Student: The starting design is an antibody Fv against an AsnC family transcriptional regulator from Candidatus Woesearchaeota.

The target sequence is: MTAAMHWGDPLISAFVLIAVRAGREKKVLNEIQGVKGIEFVNELYGEWDLIAKLEGEQLEAIDHIISDDIRTNPDVKLTSTMIVAR

The Fv sequence is: VH: QVQLVESGGGLIQPGGSLRLSCAVSGFTFSKNAMTWVRQAPGKGLEWVSVILESGRTKYADSVVGRFTISRDNSKNTLYLQMNSLRAEDTAVYYCASTDPEERNIWDFAYWGQGTLVTVSS VL: DIQMTQSPSTLSASVGDRVTITCRASQSTTDNLAWYQQKPGKAPKLLIYDVDELQSGVPSRFSGSGSGTEFTLTISSLQPDDFATYYCQQVDSSLRVTFGQGTKVDIK

Modelled complex:
Amino acid sequence: MTAAMHWGDPLISAFVLIAVRAGREKKVLNEIQGVKGIEFVNELYGEWDLIAKLEGEQLEAIDHIISDDIRTNPDVKLTSTMIVAR
Amino acid sequence: QVQLVESGGGLIQPGGSLRLSCAVSGFTFSKNAMTWVRQAPGKGLEWVSVILESGRTKYADSVVGRFTISRDNSKNTLYLQMNSLRAEDTAVYYCASTDPEERNIWDFAYWGQGTLVTVSS
Amino acid sequence: DIQMTQSPSTLSASVGDRVTITCRASQSTTDNLAWYQQKPGKAPKLLIYDVDELQSGVPSRFSGSGSGTEFTLTISSLQPDDFATYYCQQVDSSLRVTFGQGTKVDIK
Repeated sequence: MTAAMHWGDPLISAFVLIAVRAGREKKVLNEIQGVKGIEFVNELYGEWDLIAKLEGEQLEAIDHIISDDIRTNPDVKLTSTMIVAR
Repeated sequence: QVQLVESGGGLIQPGGSLRLSCAVSGFTFSKNAMTWVRQAPGKGLEWVSVILESGRTKYADSVVGRFTISRDNSKNTLYLQMNSLRAEDTAVYYCASTDPEERNIWDFAYWGQGTLVTVSS
Repeated sequence: DIQMTQSPSTLSASVGDRVTITCRASQSTTDNLAWYQQKPGKAPKLLIYDVDELQSGVPSRFSGSGSGTEFTLTISSLQPDDFATYYCQQVDSSLRVTFGQGTKVDIK
């Protein structure tokens, strides 16, 4: 019997657009893509350089990842977060 | 509008302790990192410490082990507990922060007015 | 720690002059490099972030450039309001922050 029999707790999802210093896109992608709570990170063409999909049980968990693992990276210039609506 | 207001500075003898406060308004305090920077009279700026949204902290080598940064999100207040004070800790102490929603946390766009700490016998 | 050395330490210039201040890192640092202006008795004011991005409300005569170990702040045409001390700031990959020692600009 596993203790993980909880069903139906919806994860909160967010998409985070990330602008980085020119030429640092792959470096930043590699630094953040392994972070727990980040489902994927993709490189973009255009105004924004990266997009990350984050998941967490609470909005606070999303905020921790953004603050501690993304906005702290010195090569990250800006972030913009969109919380997925249900 | 964003406001950061430091308090708690004063005159203290070497070896003493002092607690600084920084009251914050105008942004969601709990979602942002907060930083202390100090400036000795007539000297340049020196980074002291940061506390992240998660509560993780970092300190300059000159203060590690003596100073403790903390935050109380229910009061929108940042603290700096300073122990074992030395003459070289004499400075104006500033709290600082960046735009809490979009920017890198190291771009200190918002500063308080500073509070003076004087360590002298 | 990475040390940041500014040059010159002081300078005097006339209104309208082009002023260049350099900040040199003791070893290669990140591109998170900022410039601050400070007037006596006041808190620092952010001018430039991420090497070359102008902070909102800062006049366009201010600009930044550089990479690696050498960074510059340029004031294209010095104005009376630009009398101040200027500081660079870097953060390294270990998340330690260092300011340069400052450059005082006197207007004559």

With each chain numbered sequentially, how does it sit?

Tutor: Every structure and outcome here is a computed view of the interface, with no laboratory measurement behind it. Heavy-chain CDR-H3 hydrogen-bonds along the target from Arg71 to Thr79, largely through backbone atoms. CDR-H2 meets the target helix carrying His64 and Asp68. The light chain surrounds target Pro74 and pairs acidic side chains with target Arg21, Arg24 and Lys77.

Student: What happens with lysine in place of heavy-chain Arg103 and serine in place of heavy-chain Trp106?

Tutor: Arg103 rests on target Leu78 and makes a backbone hydrogen bond to target Arg71, while Trp106 bonds to the backbone of target Thr72. The design is predicted to bind worse. No reliable pose emerges, and the effects of the two substitutions cannot be separated.

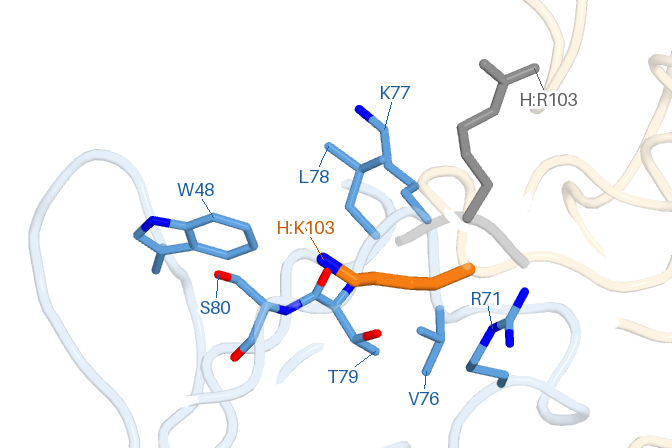
Lysine (orange) in place of heavy-chain Arg103 (gray), overlaid on the earlier pose, with target residues including Arg71 and Leu78 in blue. In every panel, a dashed line is a polar contact in that particular model; the text counts only contacts that most of the models share.

Student: And glutamate in place of light-chain Asp50?

Tutor: Asp50 lies against target Lys77, and its backbone bonds to target Arg21. Predicted binding is about the same, so the start remains the working design. Glutamate keeps the charge and those contacts, which suggests that extra length is tolerated but adds nothing.

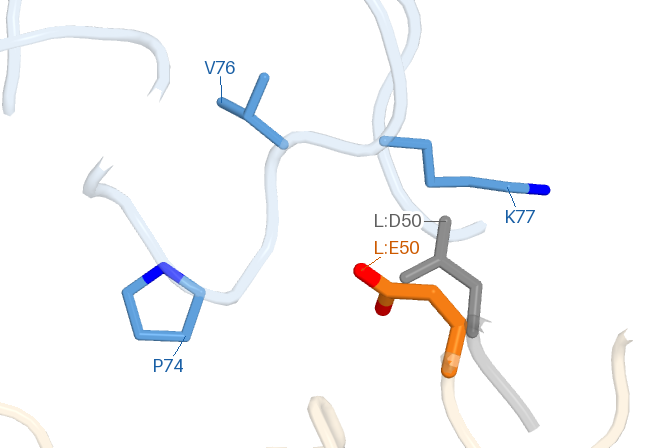
Glutamate in place of light-chain Asp50, near target Pro74, Val76 and Lys77.

Student: How about valine in place of heavy-chain Leu52, with leucine in place of heavy-chain Trp106?

Tutor: Leu52 sits against target Asp68 and Thr72, the residue whose backbone Trp106 bonds to. This pair is predicted to bind worse, and its placement is uncertain. Leucine cannot donate tryptophan's side-chain hydrogen bond, and valine has less reach than Leu52, so either may contribute.

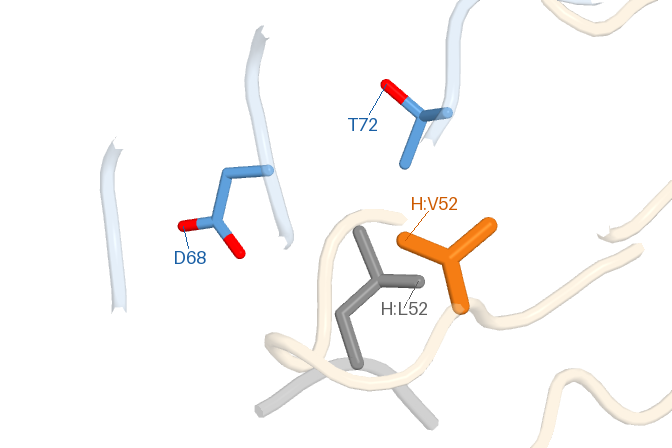
Valine in place of heavy-chain Leu52, beside target Asp68 and Thr72.

Student: Suppose the heavy chain has arginine in place of Leu52 and proline in place of Arg56.

Tutor: Leu52 touches target Asp68 and Thr72, and Arg56 forms a salt bridge with that aspartate. The prediction is worse binding, with no dependable pose to inspect. Arginine might crowd the site, or proline might distort the loop.

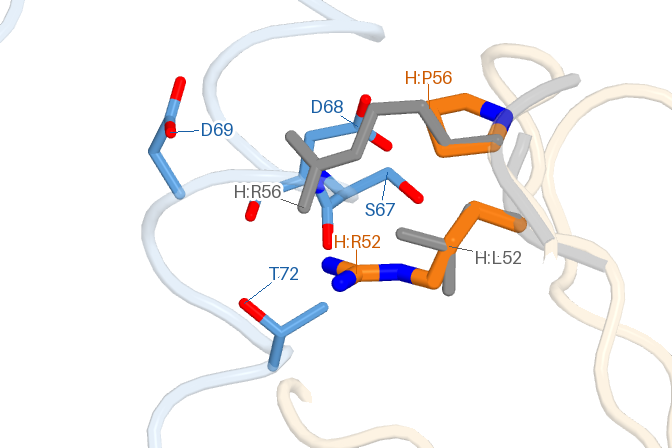
Arginine and proline in place of heavy-chain Leu52 and Arg56, overlaid on the earlier pose near target Asp68, Asp69 and Thr72.

Student: What of arginine in place of heavy-chain Ser54 and valine in place of light-chain Leu95?

Tutor: Ser54 touches target His64 and hydrogen-bonds to target Asp68, while Leu95 covers target Thr72 and Pro74. Together the substitutions are predicted to bind worse. The new contacts are unresolved, but arginine may be too bulky despite the acid nearby, and valine may be too short.

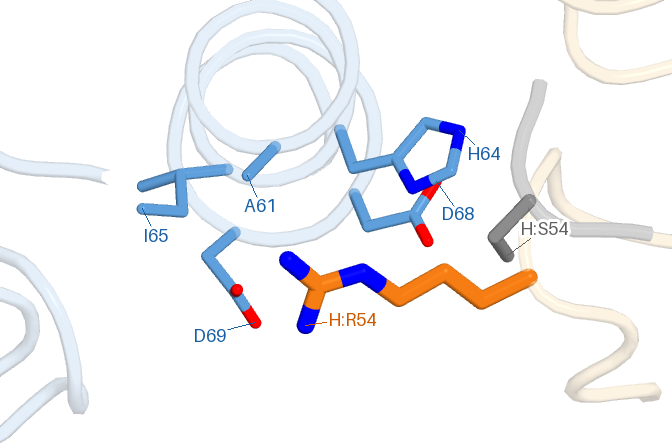
Arginine in place of heavy-chain Ser54, near target His64, Asp68 and Asp69.

Student: And tryptophan in place of heavy-chain Glu101, plus histidine in place of heavy-chain Trp106?

Tutor: Glu101 only grazes target Arg71 and Thr79, whereas Trp106 has its bond to the backbone of target Thr72. This design is predicted to bind worse, and its pose is too uncertain to show why.

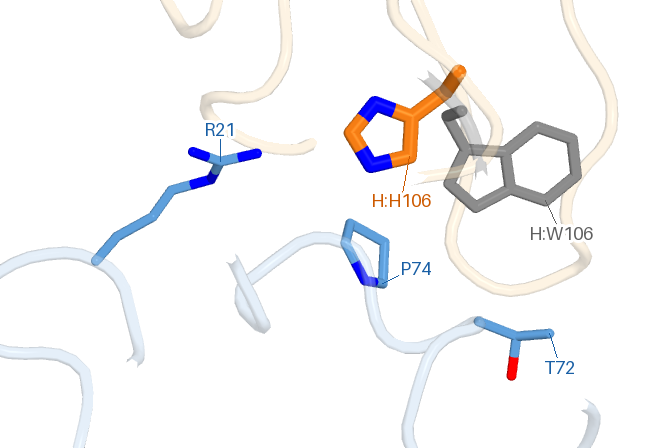
Histidine in place of heavy-chain Trp106, with target Arg21, Thr72 and Pro74.

Student: What does histidine in place of heavy-chain Trp106 do alone?

Tutor: That isolates the side chain bonding to target Thr72, and it too is predicted to bind worse, without a settled pose. Histidine can also donate a hydrogen bond, so tryptophan's size and geometry probably matter. That would fit the serine and leucine designs as well.

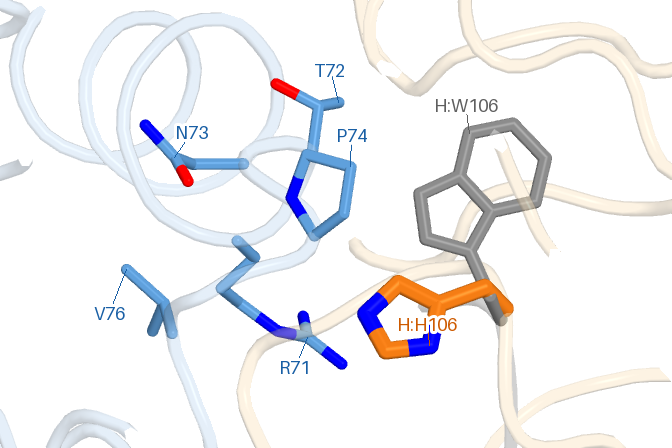
Histidine in place of heavy-chain Trp106, overlaid on the earlier pose near target Thr72, Asn73 and Pro74.

Student: What about methionine in place of heavy-chain Leu52 and leucine in place of heavy-chain Arg103?

Tutor: Leu52 contacts target Asp68 and Thr72, and Arg103 contacts target Arg71 and Leu78. Predicted binding is essentially unchanged, and the working design stays. Methionine still touches Thr72, while the new leucine merely brushes target Lys77 and Leu78. Heavy-chain Arg56 loses its salt bridge, and heavy-chain Glu53 loses its bond to target His64 but escapes the like charge of Asp68. Those losses and that relief may cancel.

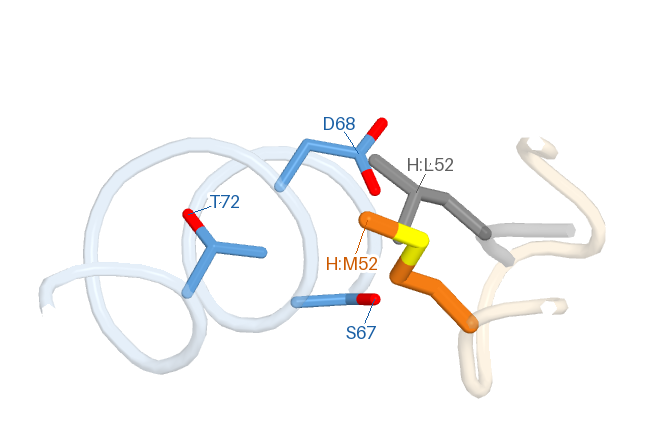
Methionine in place of heavy-chain Leu52, by target Ser67, Asp68 and Thr72.

Student: And glutamine in place of both heavy-chain Ser54 and heavy-chain Glu102?

Tutor: Ser54 meets target His64 and Asp68, and Glu102 pairs its backbone with target Thr79. The result is predicted to bind worse, with no trustworthy pose. Glutamine could in principle keep the backbone bonds of Glu102, so losing the serine is the likelier cause, though unproven.

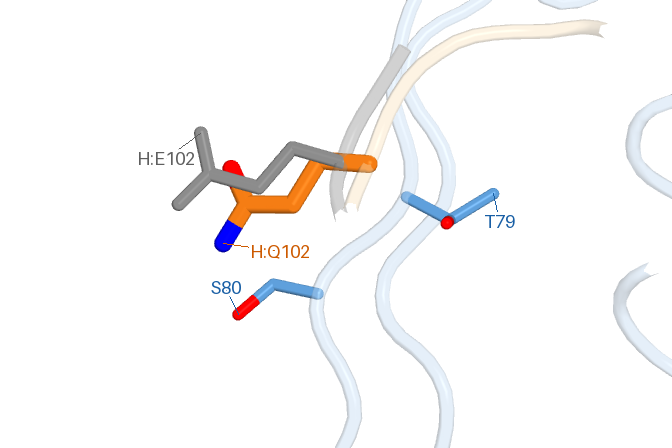
Glutamine in place of heavy-chain Glu102, near target Thr79 and Ser80.

Student: What happens with glycine in place of heavy-chain Pro100?

Tutor: Pro100 makes only glancing contact with target Arg71. This design is predicted to bind far better and becomes the working design. The backbones of heavy-chain Gly100 and Glu101 now hydrogen-bond to Arg71. Those of heavy-chain Glu53 and Ser54 gain bonds to target Asp68, although heavy-chain Arg56 loses its salt bridge there. Removing proline's rigid ring probably lets CDR-H3 settle around Arg71.

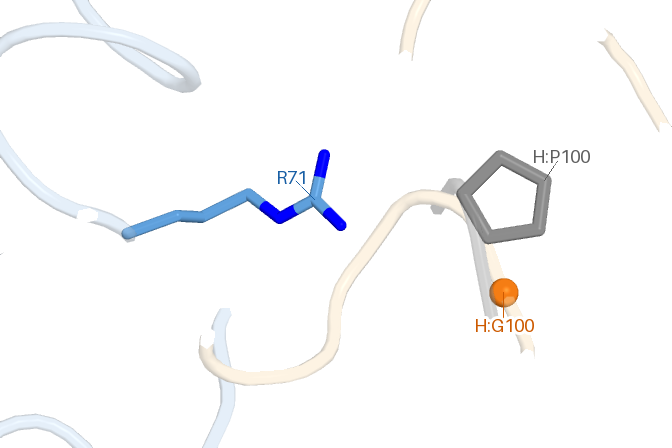
Glycine in place of heavy-chain Pro100, beside target Arg71.

Student: How about leucine in place of heavy-chain Ser54?

Tutor: Ser54 touches target His64 and now holds target Asp68 through both backbone and hydroxyl. With leucine, the design is predicted to bind far worse. Leucine lies against both residues and keeps the backbone bond, but the side-chain bond is gone. Covering a carboxylate with a nonpolar group is probably costly, and a salt bridge gained between heavy-chain Lys31 and target Asp63 does not make up for it.

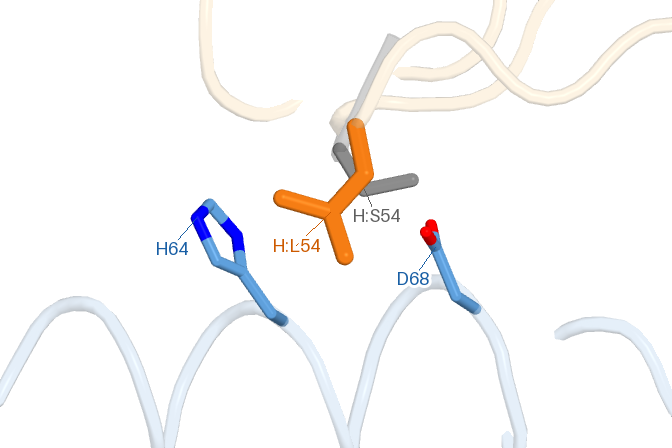
Leucine in place of heavy-chain Ser54, with target His64 and Asp68.

Student: And phenylalanine in place of light-chain Val91?

Tutor: In the working design, Val91 just skims target Pro74. Far worse binding is predicted, and the Fv cannot be placed with confidence. Light contact need not mean spare room, and the ring may crowd the target or neighboring antibody loops.

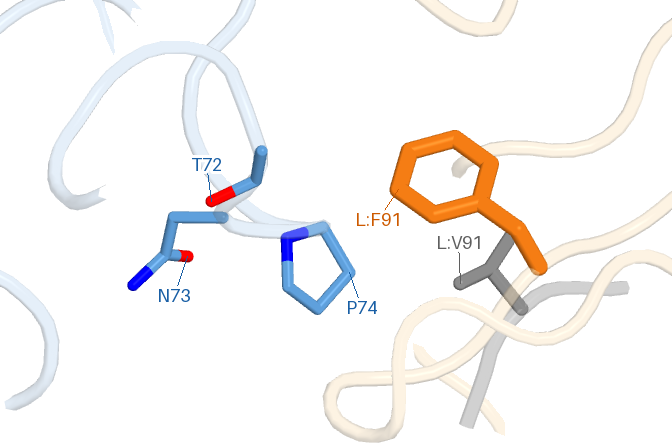
Phenylalanine in place of light-chain Val91, near target Thr72, Asn73 and Pro74.

Student: What of alanine in place of heavy-chain Gly100, with asparagine in place of light-chain Asp31?

Tutor: Gly100 bonds to target Arg71, and Asp31 forms salt bridges with target Arg21 and Arg24. The combination is predicted to bind worse. Alanine keeps the backbone bond and asparagine still touches Arg21, but those salt bridges disappear. Heavy-chain Glu53 and Ser54 also lose their backbone bonds to target Asp68, while heavy-chain Arg56 regains its bridge. The lost charge is a plausible cause, though alanine may contribute.

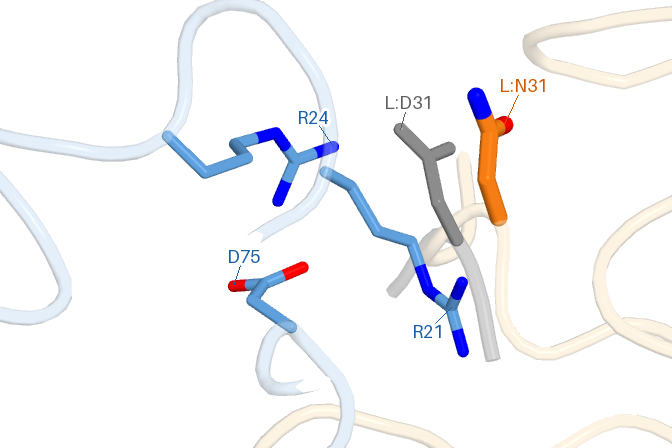
Asparagine in place of light-chain Asp31, by target Arg21, Arg24 and Asp75.

Student: Suppose the heavy chain has glutamine in place of Glu53 and valine in place of Ile105.

Tutor: Glu53 lies along target Asp63, His64 and Ser67, close to the like charge of target Asp68. Ile105 rests on target Arg71 and Thr72, pairing backbones with the arginine. Predicted to bind better, this becomes the working design. Glutamine hydrogen-bonds to His64 and keeps the backbone bond to Asp68, valine preserves isoleucine's contacts, and heavy-chain Lys31 gains a backbone bond to Ser67. Relief of charge repulsion seems likely, but neither substitution appears alone.

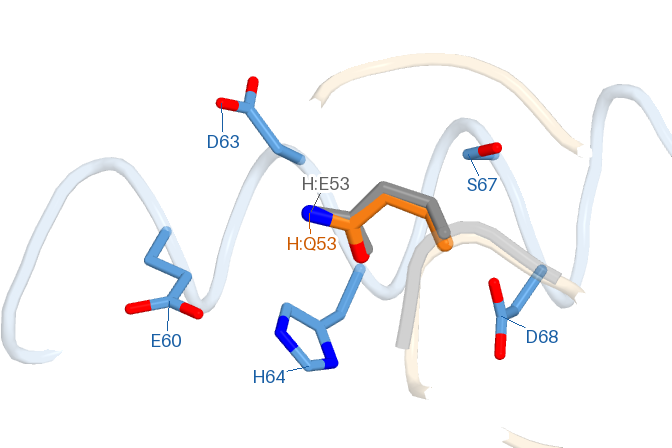
Glutamine in place of heavy-chain Glu53, near target Asp63, His64, Ser67 and Asp68.

Student: And glycine in place of heavy-chain Gln53, with serine in place of heavy-chain Gly100?

Tutor: Gln53 contacts target His64, Ser67 and Asp68, and Gly100 bonds to target Arg71. This design is predicted to bind better, so both substitutions carry forward. Gly53 keeps only the backbone bond to Asp68, Ser100 keeps the one to Arg71, and heavy-chain Lys31 loses its bond to Ser67. The contacts do not explain the gain, though they suggest that both positions work mainly through their backbones.

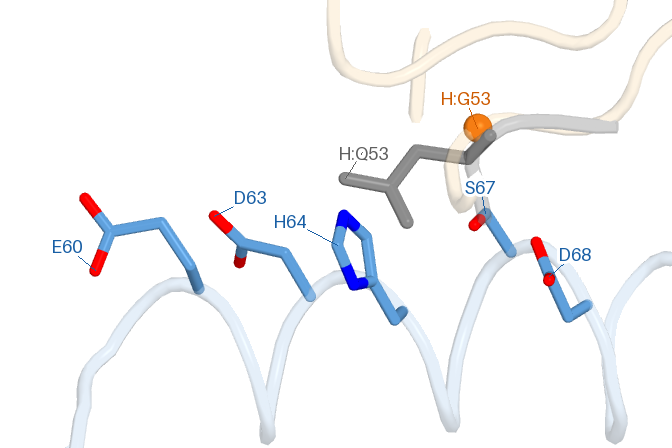
Glycine in place of heavy-chain Gln53, near target His64, Ser67 and Asp68.

Student: Which design comes out best overall?

Tutor: That one, which is predicted to bind far better than the start and has a confidently modelled interface. Its heavy chain carries glycine in place of Glu53, serine in place of Pro100 and valine in place of Ile105, and its light chain is unchanged.

Its sequence is: VH: QVQLVESGGGLIQPGGSLRLSCAVSGFTFSKNAMTWVRQAPGKGLEWVSVILGSGRTKYADSVVGRFTISRDNSKNTLYLQMNSLRAEDTAVYYCASTDSEERNVWDFAYWGQGTLVTVSS VL: DIQMTQSPSTLSASVGDRVTITCRASQSTTDNLAWYQQKPGKAPKLLIYDVDELQSGVPSRFSGSGSGTEFTLTISSLQPDDFATYYCQQVDSSLRVTFGQGTKVDIK

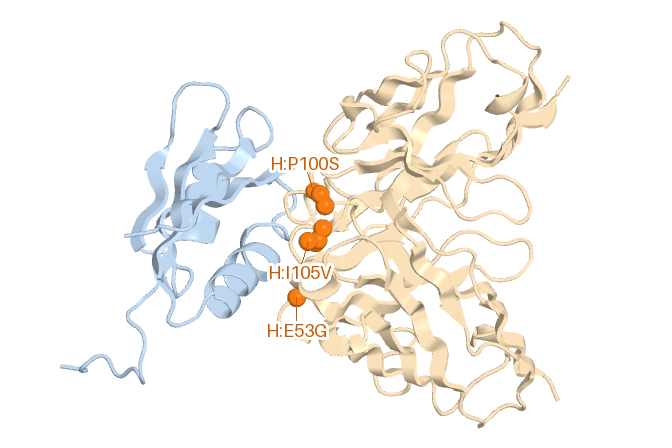
The whole final complex, with the target in pale blue, the binder in pale orange and side chains that differ from the start as orange spheres.

Student: So what does this target want from a binder?

Tutor: The predictions favor a CDR-H3 whose backbone can bond with target Arg71, Lys77 and Thr79. That means a small residue such as glycine or serine at heavy-chain position 100, with heavy-chain Asn104 and Trp106 bonding to the target backbone and a branched hydrophobic residue between them.

Against the acidic target helix, they favor a neutral residue at heavy-chain position 53 and a small hydrogen-bond donor, serine, at 54 to meet target Asp68. Leucine, or perhaps methionine, suits heavy-chain position 52 over target Thr72.

They also favor keeping light-chain Asp31, Asp52 and Glu53 opposite the basic target residues Arg21, Arg24 and Lys77, although the case for light-chain Asp52 and Glu53 rests on contacts alone. Aliphatic light-chain Val91 and Leu95 suit target Pro74.

The clearest things to avoid are proline at heavy-chain position 100, a bulky nonpolar replacement for heavy-chain Ser54, a smaller replacement for heavy-chain Trp106 and an aromatic ring at light-chain position 91.